# Fitting a minibinder to an OsmC family peroxiredoxin

We start with a 64-residue minibinder that lies across strands and helices of its target, an OsmC family peroxiredoxin from Gammaproteobacteria.

Our starting design: NFEDLSPREQVRERLREKYGPSEEQKKARREFIQRRFQEAKERGEPFIPLVLGIPWSIEELEND

Its target: MGHISTAVVREAGTSTSYNAVETEGHTFVMDEPESMGGTNIGPAPFSLIAAALGACTNMTLRMYADLKQLPLDEVDTEVTHSPSAEGHHFQRIITLTGALTDTQKQRLLEIANKCPVHQLLVSGAAVTSELSGEVA

Predicted starting complex, target first:
């Protein structure tokens, strides 16, 4: 039924932005670009959110197109994030390659909005927090 | 020509060259998802796409 996704994240090294991540058997590092005071050895937080939205979009479109046997040869999604005084803006540019009609392209755009990461970013989420009771 | 592409287009082309699926892989992917959809329908179970774990309505997909 439901799937629980987990990430364990720990500070790594002596940099304030360098972090090691493990999520469901996959490991990588996160950082900030040098222009933001990091060492650019891994993606920044909002860059990973942008990547997650792009991957979620591609996965949703591919599943739908293959199920409906649409001639979607390739799908590529570029996501940009820009902060603003009123919040955050994510722009998604979707490139659909294939012998698709305009109607099919419009439907695929509508399907992209059904991706759960898109829906999360638009509607927000509940976040709860607690401190660990473990003693060092 | 690769050198005439914008930086964004160059990234997309590099990803396509390194990770793009073969025609055999594309066919297998289509057959797999269609088989999973049919199995869910026959069992009267929700269709849950692998990528996100969230059910899609079989009725809506069939009427679409």
């Amino acid at each position: 039924m439901g799937h629980i996704s987990t990430a364990v994240v720990r500070e790594a090294g002596t940099s304030t932005s360098y972090n090691a991540v493990e999520t469901e058997g996959h490991t990588f590092v996160m950082d900030e670009p040098e222009s933001m005071g990091g060492t650019n050895i891994g993606p920044a937080p909002f860059s990973l959110i942008a990547a997650a939205l792009g991957a979620c979009t591609n996965m949703t479109l591919r599943m739908y197109a293959d199920l409906k046997q649409l001639p979607l040869d390739e799908v590529d999604t570029e996501v940009t994030h820009s902060p603003s005084a009123e919040g955050h803006h994510f722009q998604r540019i979707i490139t659909l390659t294939g012998a698709l009609t305009d109607t099919q392209k419009q439907r695929l755009l509508e399907i992209a909005n059904k991706c759960p990461v898109h829906q999360l970013l638009v509607s927000g989420a509940a976040v709860t927090s607690e401190l660990s009771g473990e003693v060092a | 020509n690769f050198e005439d592409l914008s930086p964004r287009e160059q990234v997309r082309e590099r990803l396509r060259e390194k990770y793009g699926p073969s025609e055999e892989q594309k066919k297998a992917r289509r057959e797999f998802i269609q088989r999973r959809f049919q199995e869910a329908k026959e069992r009267g179970e929700p269709f849950i796409p692998l990528v996100l774990g969230i059910p899609w309505s079989i009725e809506e997909l069939e009427n679409d």

The binder's first helix offers Arg8, Arg12 and Arg16 to an acidic target strand. Its second helix rests on target Met63, Asp66 and Leu67. A long loop adds hydrophobic contacts, and the third helix and tail meet target Tyr64, Lys68 and Arg107.

Every structure and outcome here is computed, not measured in a lab. We compare each mutant with the incumbent, the best design so far.

## R8E and K26A

These mutations are predicted to destabilize the complex. Binder Arg8 forms a salt bridge with target Glu78, and glutamate puts like charges together instead. Lys26, in the binder's second helix, only grazes target Asp73, so repulsion seems the likelier cost.

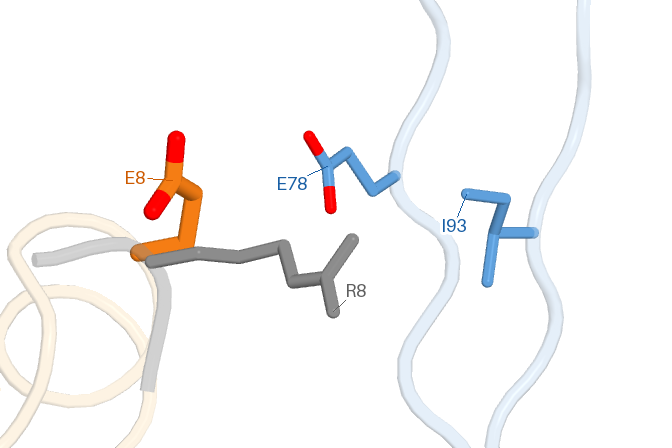
R8E beside target Glu78 and Ile93, with the old side chain gray, the new one orange and target residues blue. Here and below, any dashes link polar atoms that lie close in one sampled model; the text follows the consensus of the predictions, so the two can differ.

## F37I and G53V

This mutant is modelled to perform worse than the incumbent. Binder Phe37 covers target Leu67, whereas isoleucine meets target Gln69. In the loop, the new Val53 reaches target Met59. The binder shifts, losing contact with target Thr60 and a hydrogen bond to target Tyr64, which may outweigh that gain.

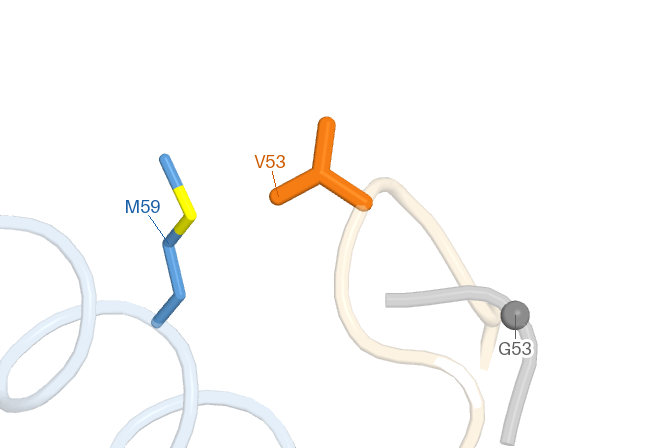
G53V beside target Met59, with the old binder laid onto the new pose.

## R8K and V51K

Applied to the incumbent, this pair disfavors predicted binding. Lysine keeps the bridge to target Glu78. Binder position 51 leaves target Met59 for target His3 and a salt bridge with target Glu24. Notice that extra charge pairs guarantee nothing; they must repay the cost of shedding water.

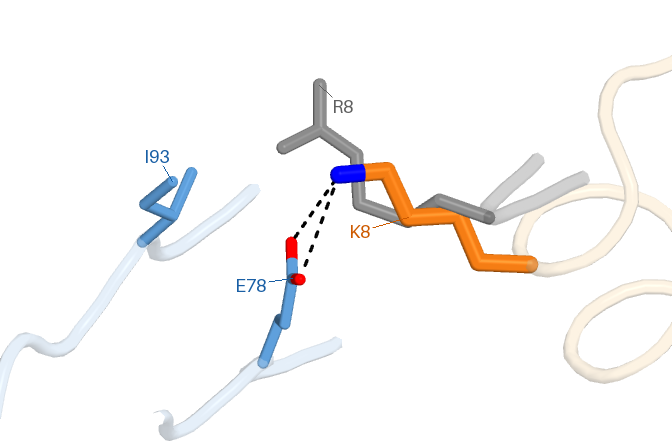
R8K beside target Glu78 and Ile93.

## R16Y and W56V

Here the computed change is affinity-reducing. Tyrosine still touches target Glu74 but cannot replace arginine's salt bridge. In the loop, valine lacks tryptophan's reach to target Thr60 and Tyr64. Either loss could matter.

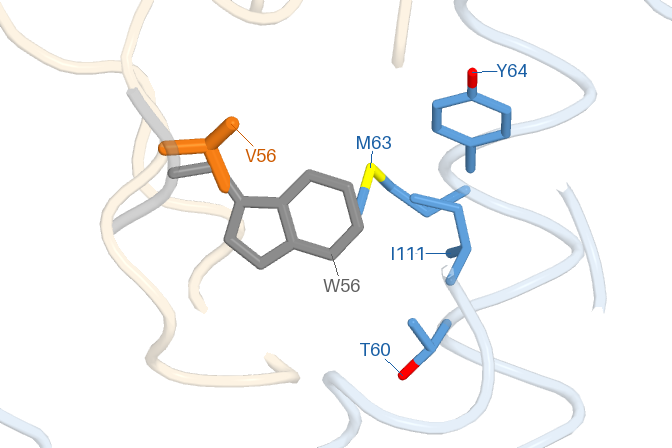
W56V with target Thr60, Met63, Tyr64 and Ile111.

## R8V and R29M

The modelled complex becomes less stable. Valine lets go of target Glu78. In the second helix, methionine removes a positive charge near target Arg62 but sacrifices the bridge to target Asp66. New bridges from binder Arg12 to the acidic strand apparently cannot compensate.

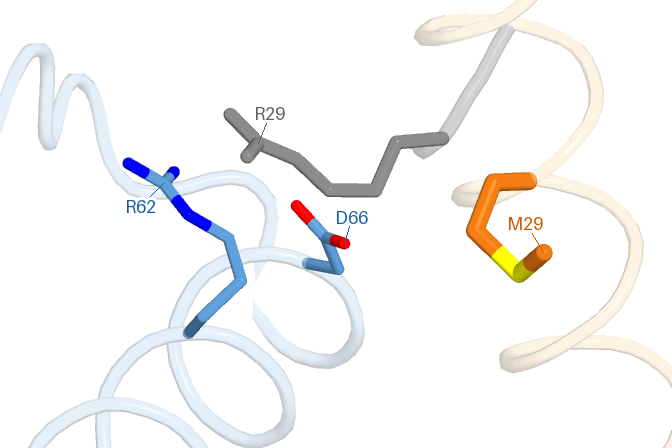
R29M beside target Arg62 and Asp66.

## R16Y and Q34S

This mutant is predicted to trail the incumbent. Again, tyrosine forfeits the bridge to target Glu74. Binder Gln34 hydrogen-bonds to the backbone of target Asp66 and lies against target Leu67 and Gln69; the shorter serine merely brushes that aspartate.

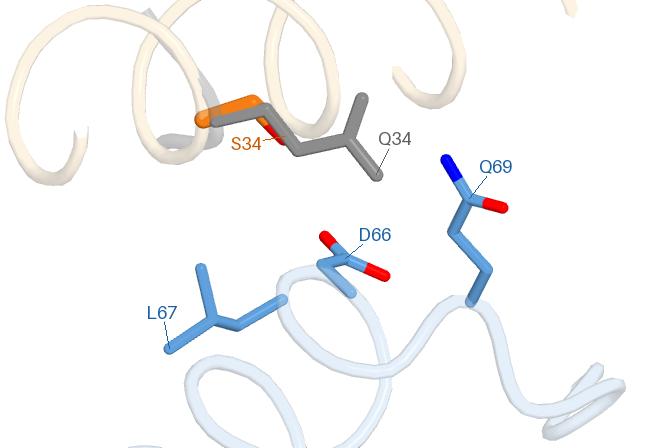
Q34S with target Asp66, Leu67 and Gln69.

## R29K and D64N

Together, these are expected to disfavor binding. Binder Arg29 pairs with target Asp66, and binder Asp64 with target Arg107. Asparagine removes the charge behind the latter bridge, but the mutant cannot be placed reliably, so we have no new contacts to explain the result.

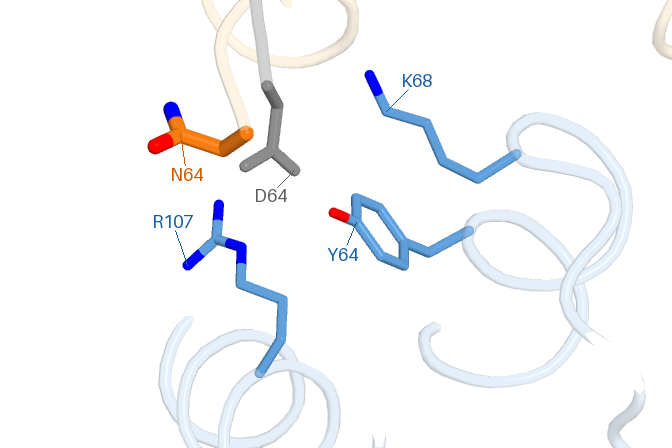
D64N with target Tyr64, Lys68 and Arg107.

## I48E and L52G

This change enhances predicted affinity, and we carry both loop mutations forward. Binder position 48 makes no lasting contact before or after. Glycine gives up leucine's hold on target Pro116 and just skims target His3, while binder Ile33 gains target Leu67. Perhaps the loop settles more easily; the contacts alone explain little.

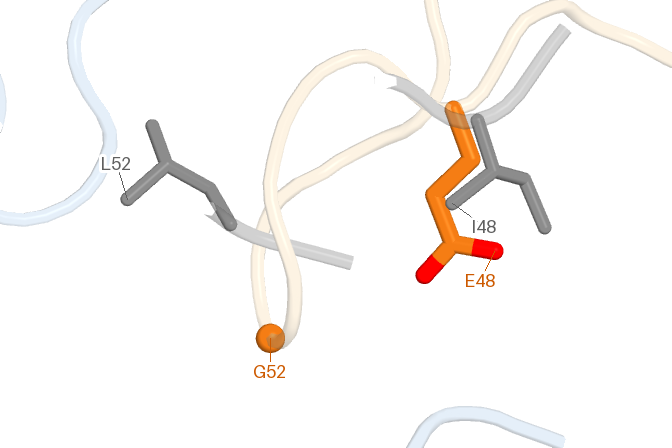
L52G and I48E, with the old binder laid onto the new pose and no target residue near enough to draw.

## R12E and Q34L

The prediction is a destabilized complex. Binder Arg12, now bridging to target Glu78, becomes an acid beside target Asp76. Leucine touches target Leu67 but cannot make glutamine's hydrogen bonds to the target backbone. Both mutations plausibly spoil a polar match.

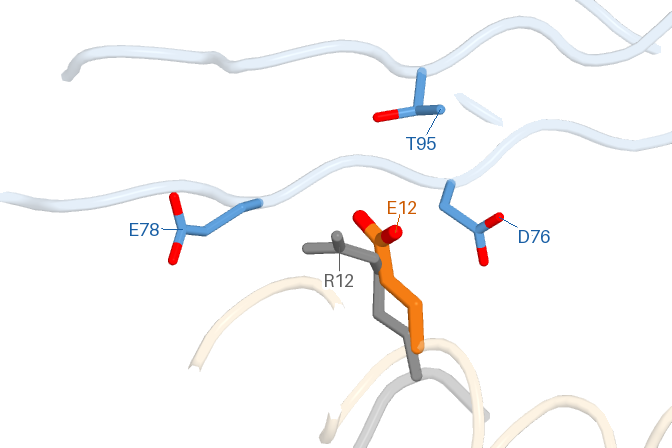
R12E with target Asp76, Glu78 and Thr95.

## R8S and I54T

This mutant is predicted to outperform the incumbent, and replaces it. Serine exchanges the salt bridge to target Glu78 for a hydrogen bond, so that bridge is dispensable here. In the loop, threonine grazes target Gln119 just as isoleucine does. We cannot tell which mutation earns the gain.

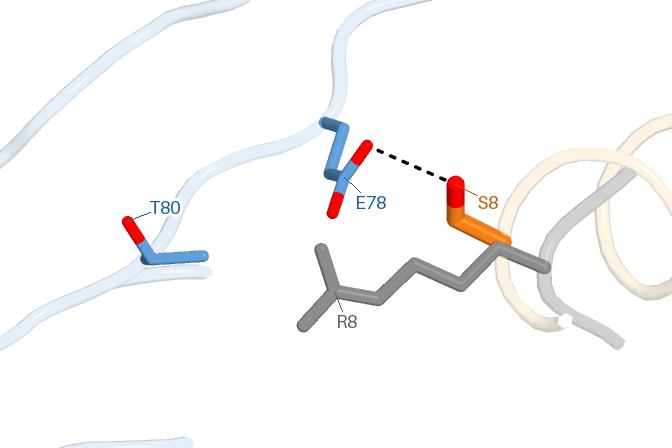
R8S beside target Glu78 and Thr80.

## K26Y and W56G

This pair strongly disfavors modelled binding. Tyrosine gains a hydrogen bond to the backbone of target Asp73. But binder Trp56 by now spans target Thr60, Met63, Tyr64 and Leu67, and glycine holds none of them. Losing that broad ring probably dominates.

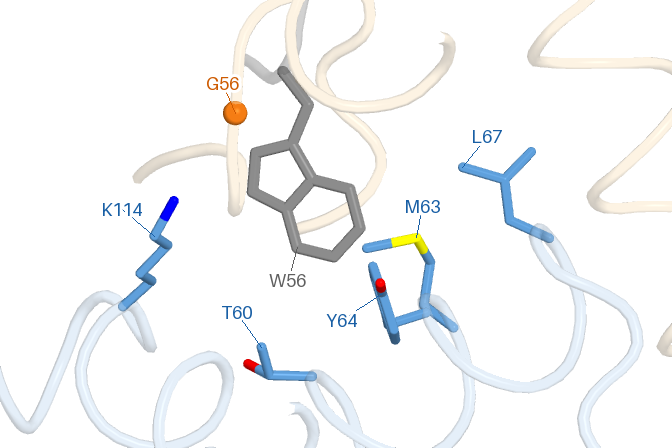
W56G with target Thr60, Met63, Tyr64, Leu67 and Lys114.

## L61F and E62T

These third-helix mutations sharply reduce predicted affinity. Phenylalanine keeps leucine's contacts with target Tyr64 and Lys68 and adds target Leu67, while binder position 62 stays peripheral. Locally, little explains the drop, though the second helix loses some grip on target Asp66 and Leu67, possibly through crowding.

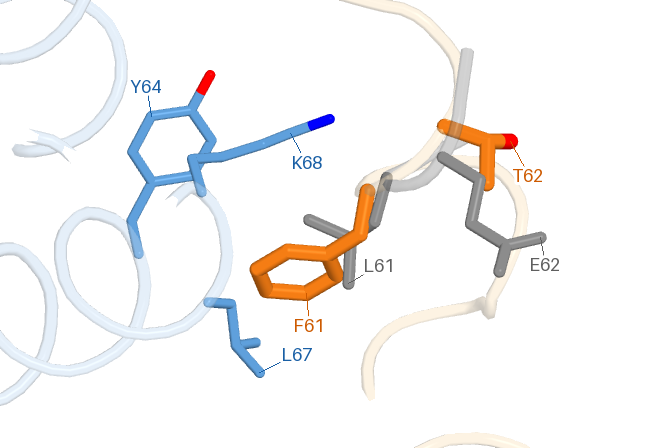
L61F and E62T with target Tyr64, Leu67 and Lys68.

## Q38E and P49F

These are computed to stabilize the complex, and both join the incumbent. Position 38, in the binder's second helix, stays off the interface. In the loop, proline touches target Met63, while phenylalanine also reaches target Met59; flexible methionines suit an aromatic ring. Binder Trp56 meanwhile trades target Tyr64 for target Ile111 and Lys114. The new ring is a plausible cause, though we never see it alone.

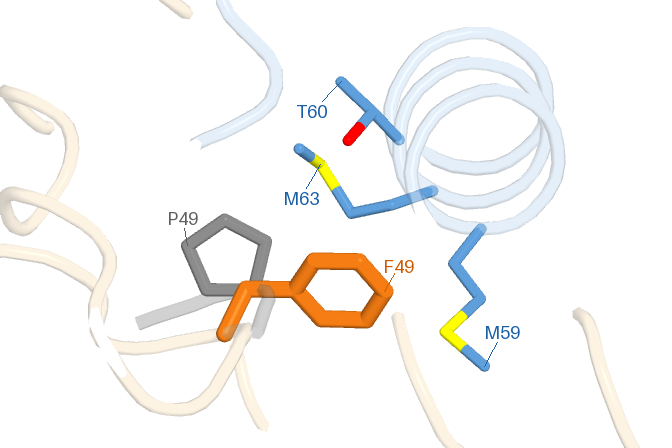
P49F with target Met59, Thr60 and Met63.

## V51Q and G53W

This mutant is modelled to perform far worse than the incumbent. Glutamine retains valine's contact with target His3 and hydrogen-bonds to target Ser5. Tryptophan presses on target Pro116, which glycine hardly reaches. Those gains don't explain the result; loop strain might, or binder Leu61 moving off target Tyr64.

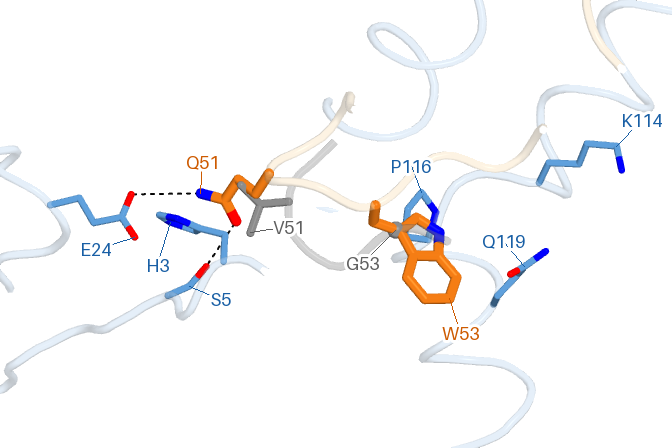
V51Q and G53W with target His3, Ser5, Glu24, Lys114, Pro116 and Gln119.

## F49Y and V51P

Applied to the incumbent, these disfavor predicted binding. Their partners are unchanged: target Met59 and Met63 for the ring, target His3 for proline. We can only suspect that a hydroxyl suits the methionines poorly, or that proline constrains the loop.

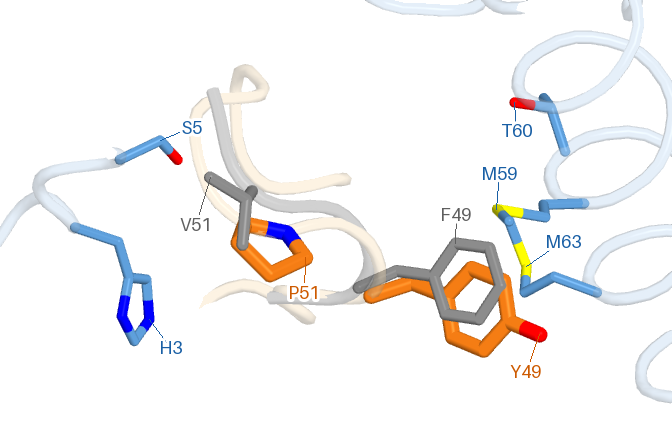
F49Y and V51P with target His3, Ser5, Met59, Thr60 and Met63.

## F37L and L50Y

Expected affinity falls steeply. Binder position 37 still meets target Leu67. Binder Leu50, however, nestles against target Met59 and Pro116, and tyrosine loses both, perhaps because it cannot fit. The binder shifts, and its Phe49 also loses target Met59.

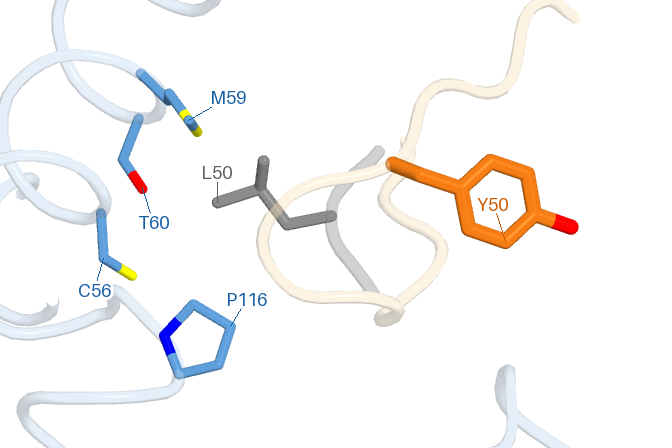
L50Y with target Cys56, Met59, Thr60 and Pro116.

## V51T and D64W

This pair greatly destabilizes the modelled complex. Threonine stays on target His3. At the tail, tryptophan lies against target Tyr64, Ile111 and Lys114, but the hydrogen bonds to target Tyr64 and Lys68 and the bridge to target Arg107 disappear as the binder moves. Bulk seems a poor substitute for that polar network.

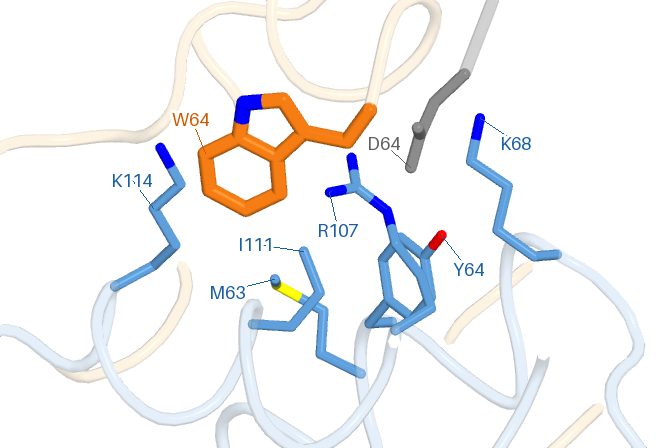
D64W with target Met63, Tyr64, Lys68, Arg107, Ile111 and Lys114.

## V51I and G53N

This mutant is predicted to fare worse than the incumbent. Isoleucine keeps target His3, and asparagine makes fuller contact with target Pro116, so the contacts offer no clear reason. Every mutant replacing binder Gly53 loses ground, suggesting that its backbone freedom matters, though each carries another mutation.

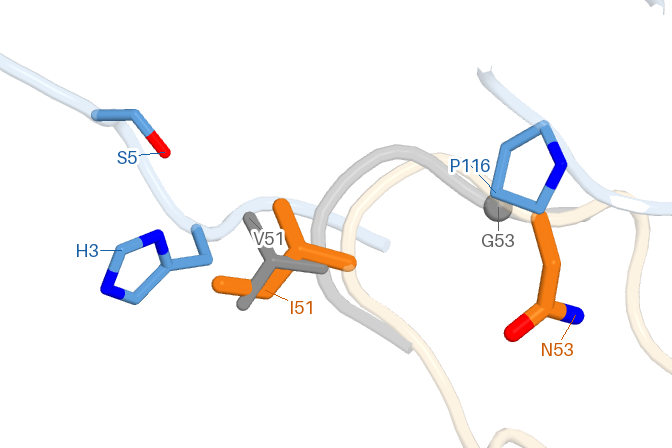
V51I and G53N with target His3, Ser5 and Pro116.

## R8S, Q38E, I48E, P49F, L52G and I54T together

Our best design carries these six mutations. It is predicted to bind far better than the start, with a confidently modelled interface.

Its sequence: NFEDLSPSEQVRERLREKYGPSEEQKKARREFIQRRFEEAKERGEPFEFLVGGTPWSIEELEND

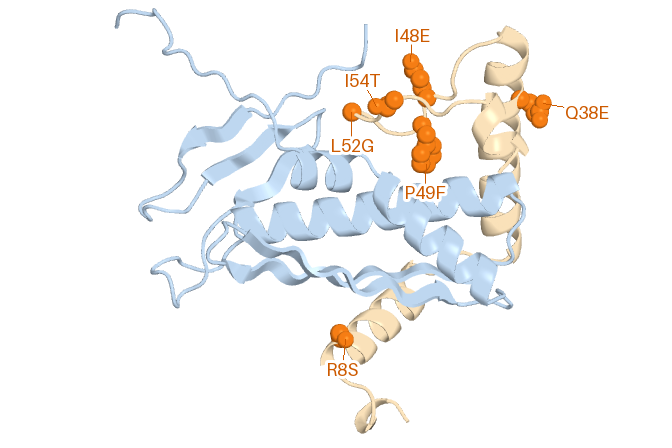
The final complex, target pale blue and binder pale orange, with side chains that differ from the start as orange spheres.

So what does this target want? Along its acidic strand, the predictions favor arginines at binder positions 12 and 16, with a small hydrogen-bonding serine sufficient at 8. Against its helical surface, they favor the binder's hydrophobic Ile33, Phe37, Phe47, Phe49, Leu50, Trp56 and Leu61. They also favor two polar anchors: binder Gln34 on the target backbone, and binder Asp64 against target Tyr64 and Arg107.

Because the mutations come in pairs, each preference is an inference. With that caution, the predictions favor keeping glycines at binder positions 52 and 53, and avoiding acids opposite the acidic strand, small residues at 56, larger rings at 50 or 61, and an uncharged side chain at 64.